The site addressed here posed a problem of mixed chemistry: a binder had to cover exposed isoleucine, valine and methionine side chains while also satisfying the arginines, lysines and hydroxyl groups among them. The target was an HTH gntR-type domain-containing protein, and the binder a 64-residue minibinder.

Target sequence: MGDHLNLIISNSSGKPIYEQITAQIKNSILSGELQEGEALPSMRALAKDLRISVITTKRAYEDLERDGFVVTVAGKGCFVAPRNLELMREEQRKRVEQTLEQAVEQAQAASITLEEMQQMLSLLYEEG

Starting binder sequence: SAENMTIEELFQEAMAIFRAKLAAGDISEDARRQIEHILRLAEAGGDRLYIEALIDLPYMEHGQ

In silico complex, binder last:
Amino acid sequence: MGDHLNLIISNSSGKPIYEQITAQIKNSILSGELQEGEALPSMRALAKDLRISVITTKRAYEDLERDGFVVTVAGKGCFVAPRNLELMREEQRKRVEQTLEQAVEQAQAASITLEEMQQMLSLLYEEG
Amino acid sequence: SAENMTIEELFQEAMAIFRAKLAAGDISEDARRQIEHILRLAEAGGDRLYIEALIDLPYMEHGQ
């Protein structure tokens, strides 16, 4: 599949088509199938391939740019953002949250109160 | 190109195309009803995202 997008649009999913496009392109970027600096298809070419209006691809691309996944370069097209720091920060935050969730579960099983957890966190954060 | 056009400009382009298709009359009865419904909603100021979803239906049913 190399550089091609393999988007699958469903009328039965209940989600607007532009959201389906946005979600699938985000997943392709996160998985590494679309890499930094890679060009997306033009809005009209994608609309033609998916048999939808260009209005819908325009909205999808605007949402991707608003969320930091792509950049539009006037006269050149739309490209995967050159540095996706927002995604990297989000992934690190999710890892911290997962670790905290496990700690909370263990603390609750041991009847450790929220106040005690906060005191533990404060001490640990300052020691690190 | 579409990258340089606003959503409103693209929407008005689609409405102009639909009006031209009605005037030419070389479309199926189902397509005519769908287009007339879309144009009525656009003139009445209906929800834009809903109208845009309706625009996608003719393309998906009839191809390119």

Every structure described, and every gain, loss or absence of change, was a computational estimate and not a measurement.

In the starting model, the binder's N-terminal loop lay against target Met43, Arg44 and Lys58. Its first helix met target Val54, Ile55, Lys58 and Arg59 and formed a salt bridge with Arg44. Its third helix ran from target Arg59 past Thr56 to Ile17 and the loop bearing Arg51, Ile52 and Ser53. Each variant carried one binder mutation and was compared with the incumbent, the best design up to that point, which was initially the starting binder.

Mutation of tyrosine 59 to tryptophan was predicted to be severely damaging. In the third helix, Tyr59 had rested against target Ile52 and Ser53, whereas the variant could not be placed on the target reliably. The larger indole may have fitted this loop poorly, although no new contacts were available to confirm that.

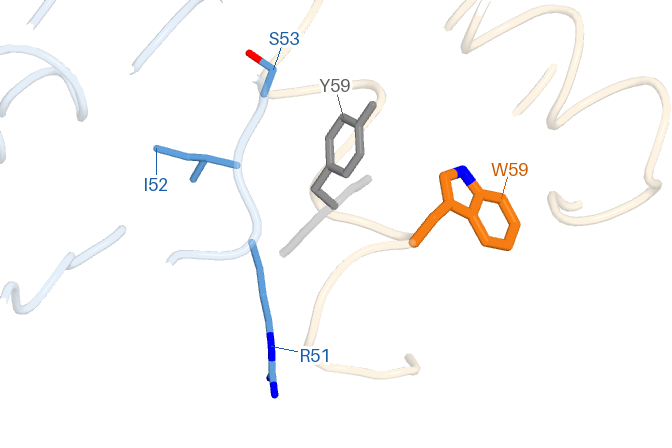
Tyrosine 59 to tryptophan, overlaid on the earlier pose near target Arg51, Ile52 and Ser53, with the old side chain gray, the new one orange and target residues blue. In every panel, a dashed line is a polar contact in that particular model; the text follows the consensus of the predictions, so the two can differ.

Changing arginine 48 to tryptophan, also in the third helix, produced a large predicted loss. Arg48 had only grazed target Arg59, yet its replacement left the binding arrangement uncertain. So slight a contact did not explain the result; exchanging a flexible, charged side chain for a bulky ring may have disturbed the binder itself.

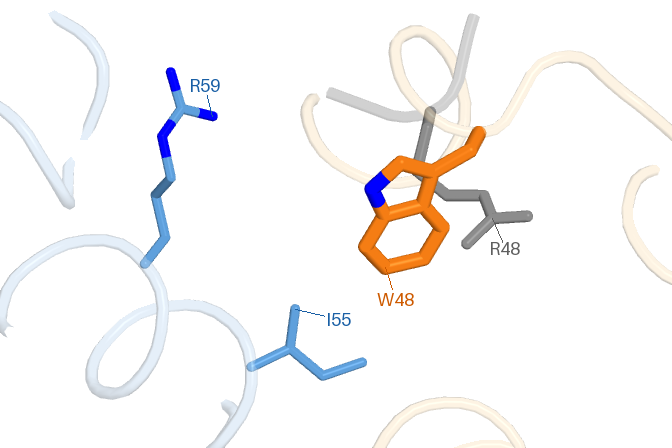
Arginine 48 to tryptophan, with target Ile55 and Arg59.

The variant with glutamate 3 to tryptophan ranked lower. From the N-terminal loop, Glu3 had lain against target Met43 and hydrogen-bonded to its backbone, while its own backbone bonded to target Lys58. Trp3 only brushed those residues. Binder Ala2 also lost its contact with Met43 and its bond to Lys58, and binder Ile7 left target Ile55. The carboxylate had probably held the loop in place in a way that an indole could not.

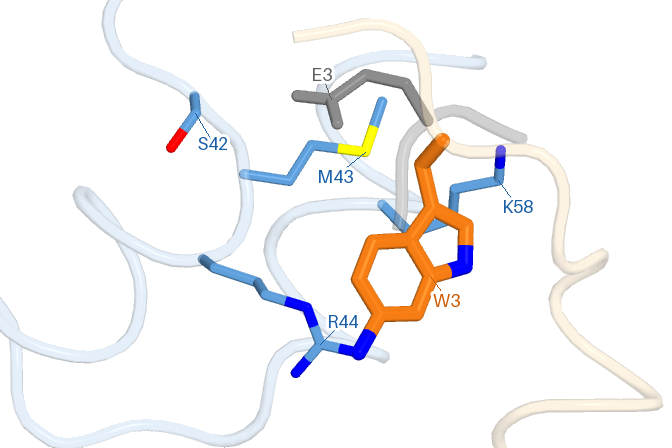
Glutamate 3 to tryptophan, with target Ser42, Met43, Arg44 and Lys58.

For leucine 49 to valine, the predicted effect was negative. Leu49 had extended from the third helix to target Arg59, but Val49 made no consistent contact with the target. Arginine offers a hydrocarbon stem as well as a charge, and valine was apparently too short to reach it.

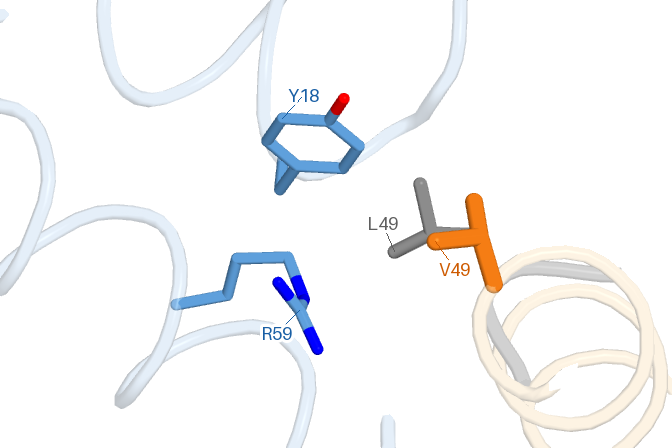
Leucine 49 to valine, with target Tyr18 and Arg59.

The modelled interface deteriorated with isoleucine 7 to valine. Ile7, in the first helix, had touched target Ile55, Lys58 and Arg59; Val7 kept the basic residues but lost Ile55. The backbone hydrogen bond between binder Met60 and target Arg51 also disappeared. Removing a single carbon thus seemed enough to loosen the nonpolar packing.

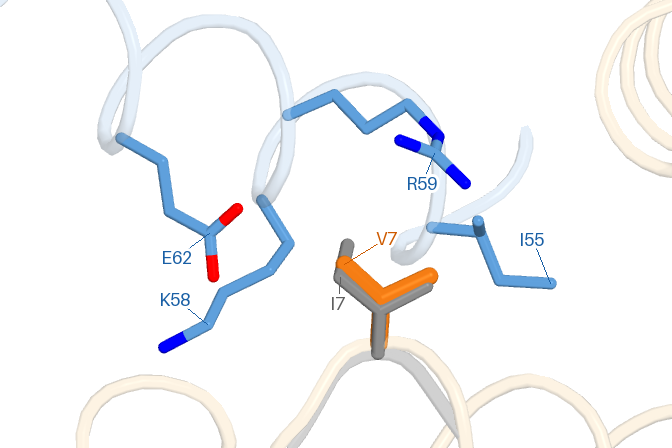
Isoleucine 7 to valine, with target Ile55, Lys58, Arg59 and Glu62.

Glutamate 3 to lysine had a strongly negative predicted effect. The loop's hydrogen bonds to target Met43 and Lys58 gave way to a complex with no dependable geometry. Like tryptophan, lysine could not accept a hydrogen bond through its side chain, and it also brought positive charge toward target Arg44 and Lys58, which may have accounted for the greater loss.

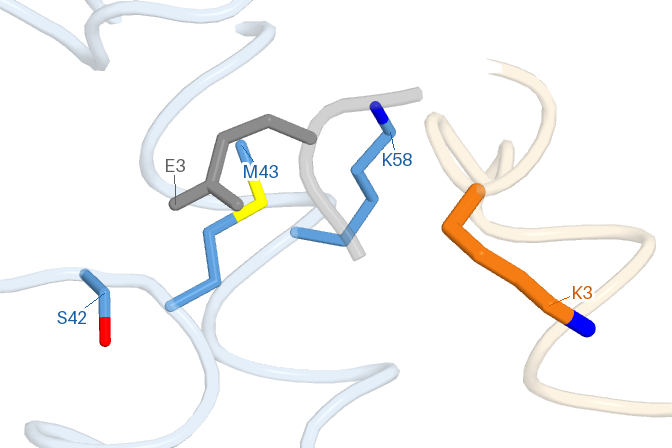
Glutamate 3 to lysine, overlaid on the earlier pose near target Ser42, Met43 and Lys58.

With phenylalanine 11 to leucine, the design ranked far lower. Leu11 still met target Ile55 from the first helix, as Phe11 had, but binder Ile7 lost that partner and binder Met60 lost its backbone bond to target Arg51. The broad aromatic ring may have supported the surrounding packing, so that simply retaining a nonpolar contact was insufficient.

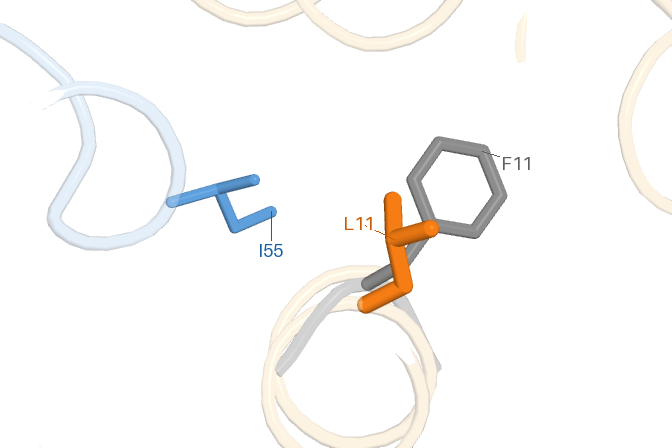
Phenylalanine 11 to leucine, with target Ile55.

Methionine 60 to glutamate was predicted to be advantageous, and this variant became the incumbent. Near the end of the third helix, Met60 had touched target Asn11, Ile17 and Ile52 and shared a backbone hydrogen bond with Arg51. Glu60 had no persistent target contact, and binder Tyr59 came away from target Ile52 and Ser53. These losses did not explain the gain. An added negative charge might have suited the basic site, but no salt bridge from Glu60 supported that idea.

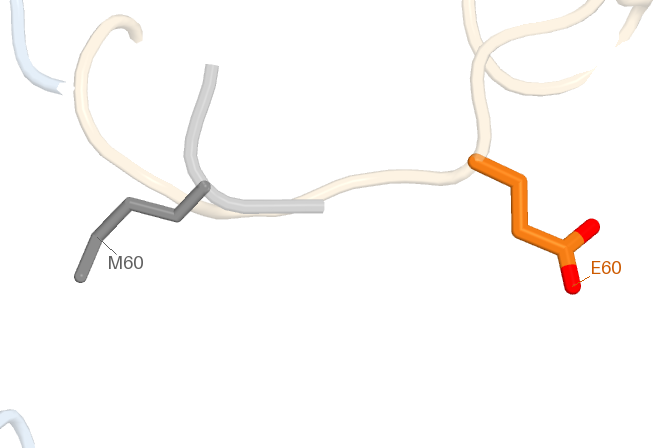
Methionine 60 to glutamate, with the old binder overlaid on the new pose and no target residue near enough to be drawn.

On this Glu60 background, methionine 5 to isoleucine brought a predicted loss. Both side chains allowed the backbone at this loop position to hydrogen-bond to target Lys58, and binder Leu10 gained contact with target Ile55. However, binder Ala2 lost its hold on target Met43 and Lys58, and binder Glu3 its bond to the Met43 backbone. The branched side chain may have altered the loop's conformation.

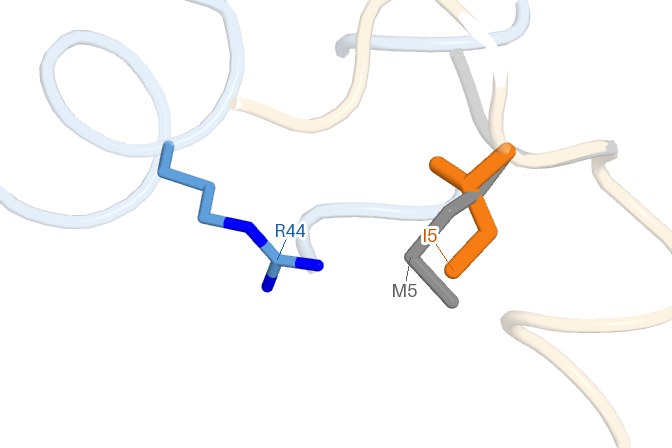
Methionine 5 to isoleucine, with target Arg44.

The modelled interface deteriorated sharply with aspartate 56 to glutamate. From the third helix, Asp56 had nestled against target Ile17 and Ile52 and, in the starting model, hydrogen-bonded to the Ser53 backbone and the Ser53 and Thr56 hydroxyls. With Glu56, the binder's position became doubtful. Since charge was conserved, the extra methylene probably carried the carboxylate beyond these closely spaced donors.

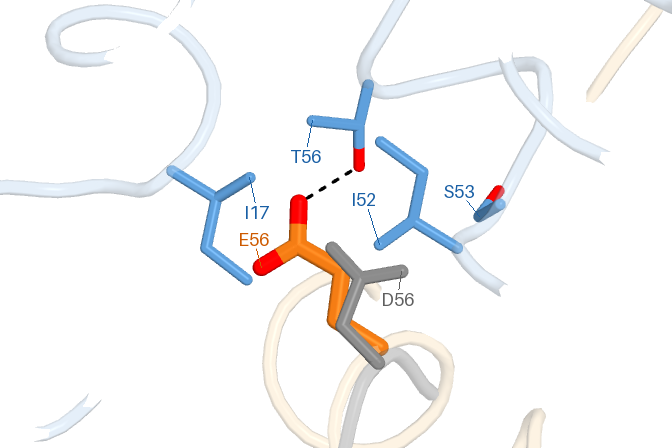
Aspartate 56 to glutamate, with target Ile17, Ile52, Ser53 and Thr56.

Methionine 5 to tyrosine ranked far below the incumbent. The backbone bond to target Lys58 again survived, but the salt bridge between binder Glu13 and target Arg44 was lost. Both substitutions at position 5 therefore disrupted contacts made by other residues, suggesting that the flexible, unbranched methionine helped to arrange the loop and the adjoining helix.

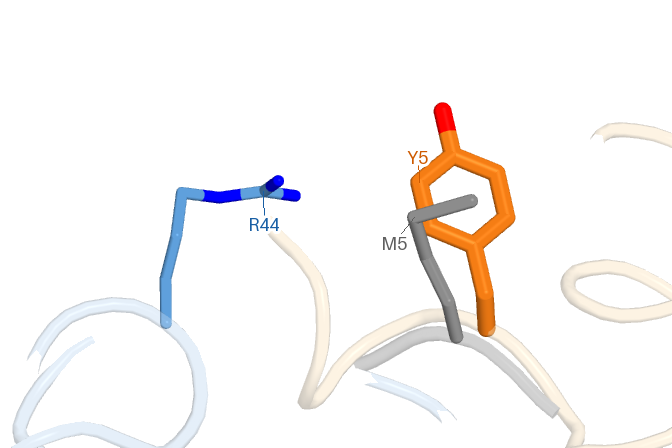
Methionine 5 to tyrosine, with target Arg44.

A large predicted loss followed mutation of leucine 10 to isoleucine. Leu10, in the first helix, had lain against target Val54 and Lys58 in the starting model, but no trustworthy complex emerged for Ile10. Because the two residues are isomers, shape was the likely cause: branching next to the backbone redirects the side chain and is less favorable in a helix.

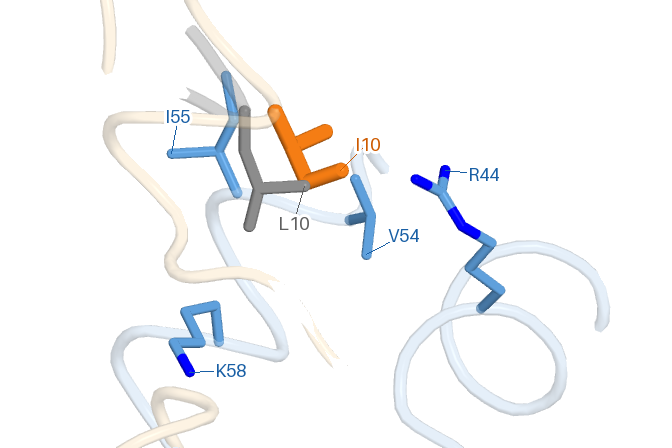
Leucine 10 to isoleucine, overlaid on the earlier pose near target Arg44, Val54, Ile55 and Lys58.

Phenylalanine 11 to methionine was predicted to be highly damaging. Whereas Phe11 had covered target Ile55, the Met11 variant had no well-defined placement. Neither leucine nor methionine had substituted successfully, which pointed to a need for the ring's size or rigidity beyond hydrophobicity alone.

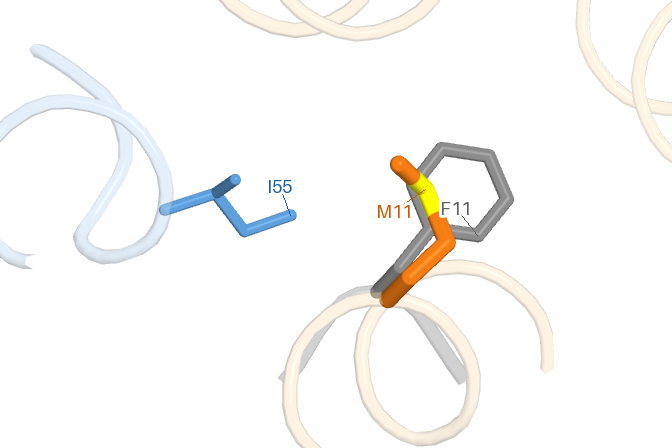
Phenylalanine 11 to methionine, with target Ile55.

The predicted effect of leucine 57 to glutamine was positive, and the mutation joined Glu60 in the incumbent. Neither Leu57 nor Gln57 made lasting contact with the target from this position in the third helix, so the contacts offered no explanation. A polar amide may have suited the local environment within the binder better than leucine did.

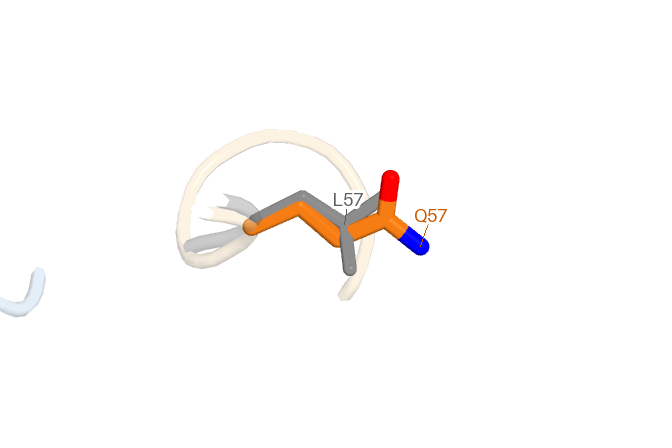
Leucine 57 to glutamine, with no target residue near enough to be drawn.

Proline 58 to tyrosine gave a predicted gain and was carried forward with Gln57 and Glu60. Neither residue at position 58 engaged the target consistently, but its neighbors changed. Binder Tyr59 returned to target Ile52 and Ser53, and binder Glu60 formed a hydrogen bond with target Asn11, although binder Ile7 lost a contact with target Glu62. Proline lacks a backbone NH and interrupts helices, so its removal may have let the end of the third helix settle against the target.

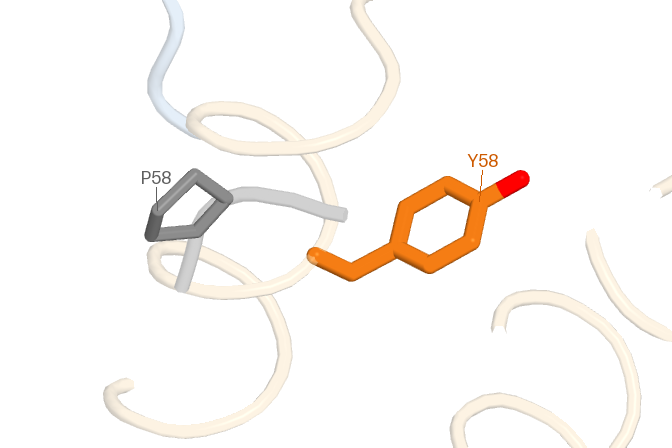
Proline 58 to tyrosine, with the old binder overlaid on the new pose and no target residue near enough to be drawn.

Glycine 63 to isoleucine was predicted to be tolerated, with no clear change, and the incumbent was retained. In the C-terminal loop, Ile63 approached target Arg51 as marginally as Gly63 had. Binder Glu3 gained contact with target Ser42, and binder Ile7 with target Glu62, while hydrogen bonds from binder Glu60 to target Asn11 and from binder Gln64 to the target Ile52 backbone were lost. These changes may have offset one another.

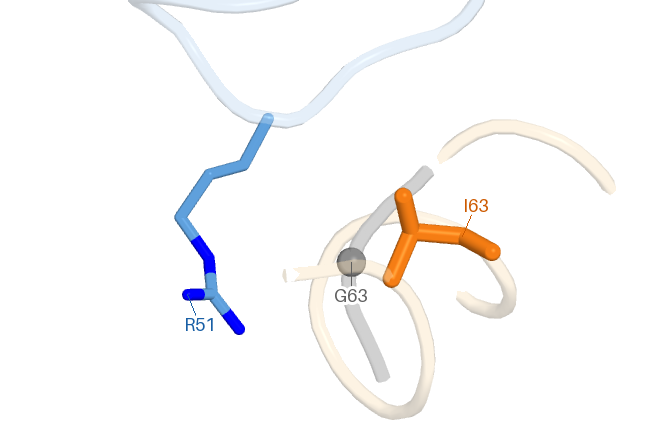
Glycine 63 to isoleucine, with target Arg51.

Glycine 63 to glutamine ranked about level with the incumbent and was not adopted. The faint contact with target Arg51 lapsed, binder Gln64 left target Lys48, and binder Ile7 regained target Glu62. Similar outcomes for nonpolar and polar side chains suggested that position 63 contributed little directly.

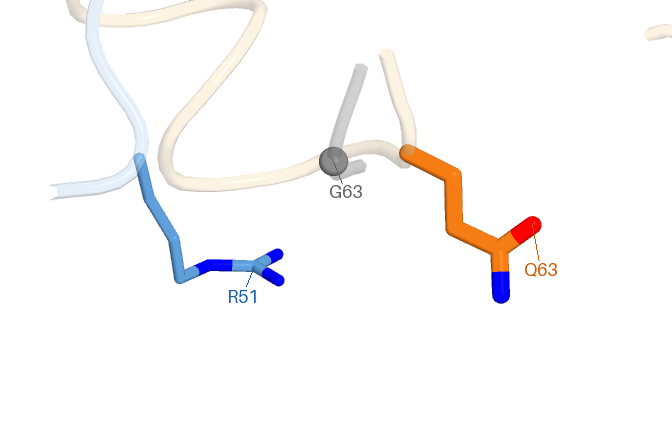
Glycine 63 to glutamine, with target Arg51.

The best design overall combined methionine 60 to glutamate, leucine 57 to glutamine and proline 58 to tyrosine. It ranked far higher than the starting binder, and its interface was predicted with confidence.

Final binder sequence: SAENMTIEELFQEAMAIFRAKLAAGDISEDARRQIEHILRLAEAGGDRLYIEALIDQYYEEHGQ

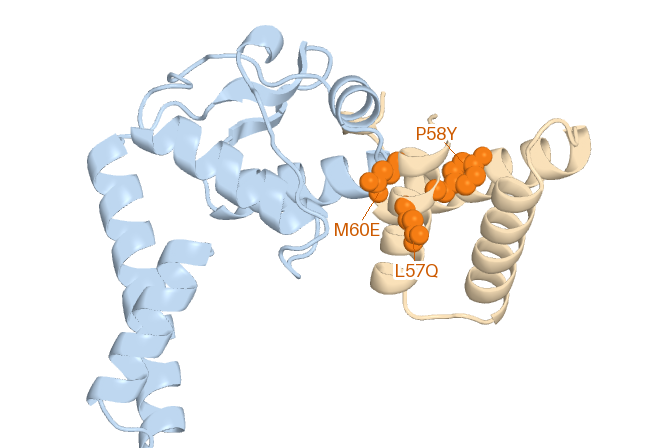
The final complex, with the target pale blue, the binder pale orange and the side chains that differ from the start as orange spheres.

Taken together, the predictions favored precisely shaped nonpolar side chains around target Ile55 and the stems of Lys58 and Arg59: isoleucine at binder position 7, leucine at 10 and 49, and phenylalanine at 11. They favored a short carboxylate, Asp56, at target Ser53 and Thr56, with binder Tyr59 alongside target Ile52. In the N-terminal loop they favored Glu3, bonded to the target Met43 backbone, and Met5, in a stretch whose backbone engaged target Lys58. Binder Glu13 and Glu52 formed salt bridges with target Arg44 and Arg59, respectively, but were not varied.

The room for predicted improvement lay at the end of the third helix, with Gln57, Tyr58 in place of proline, and Glu60, which in the final model bonded to target Asn11 and, through its backbone, to Arg51. Binder position 63 accepted either kind of side chain tried. The predictions argued against shortening or reshaping the nonpolar contacts, lengthening Asp56, reversing the charge at binder position 3, placing a branched or aromatic residue at 5, and introducing tryptophan at 3, 48 or 59.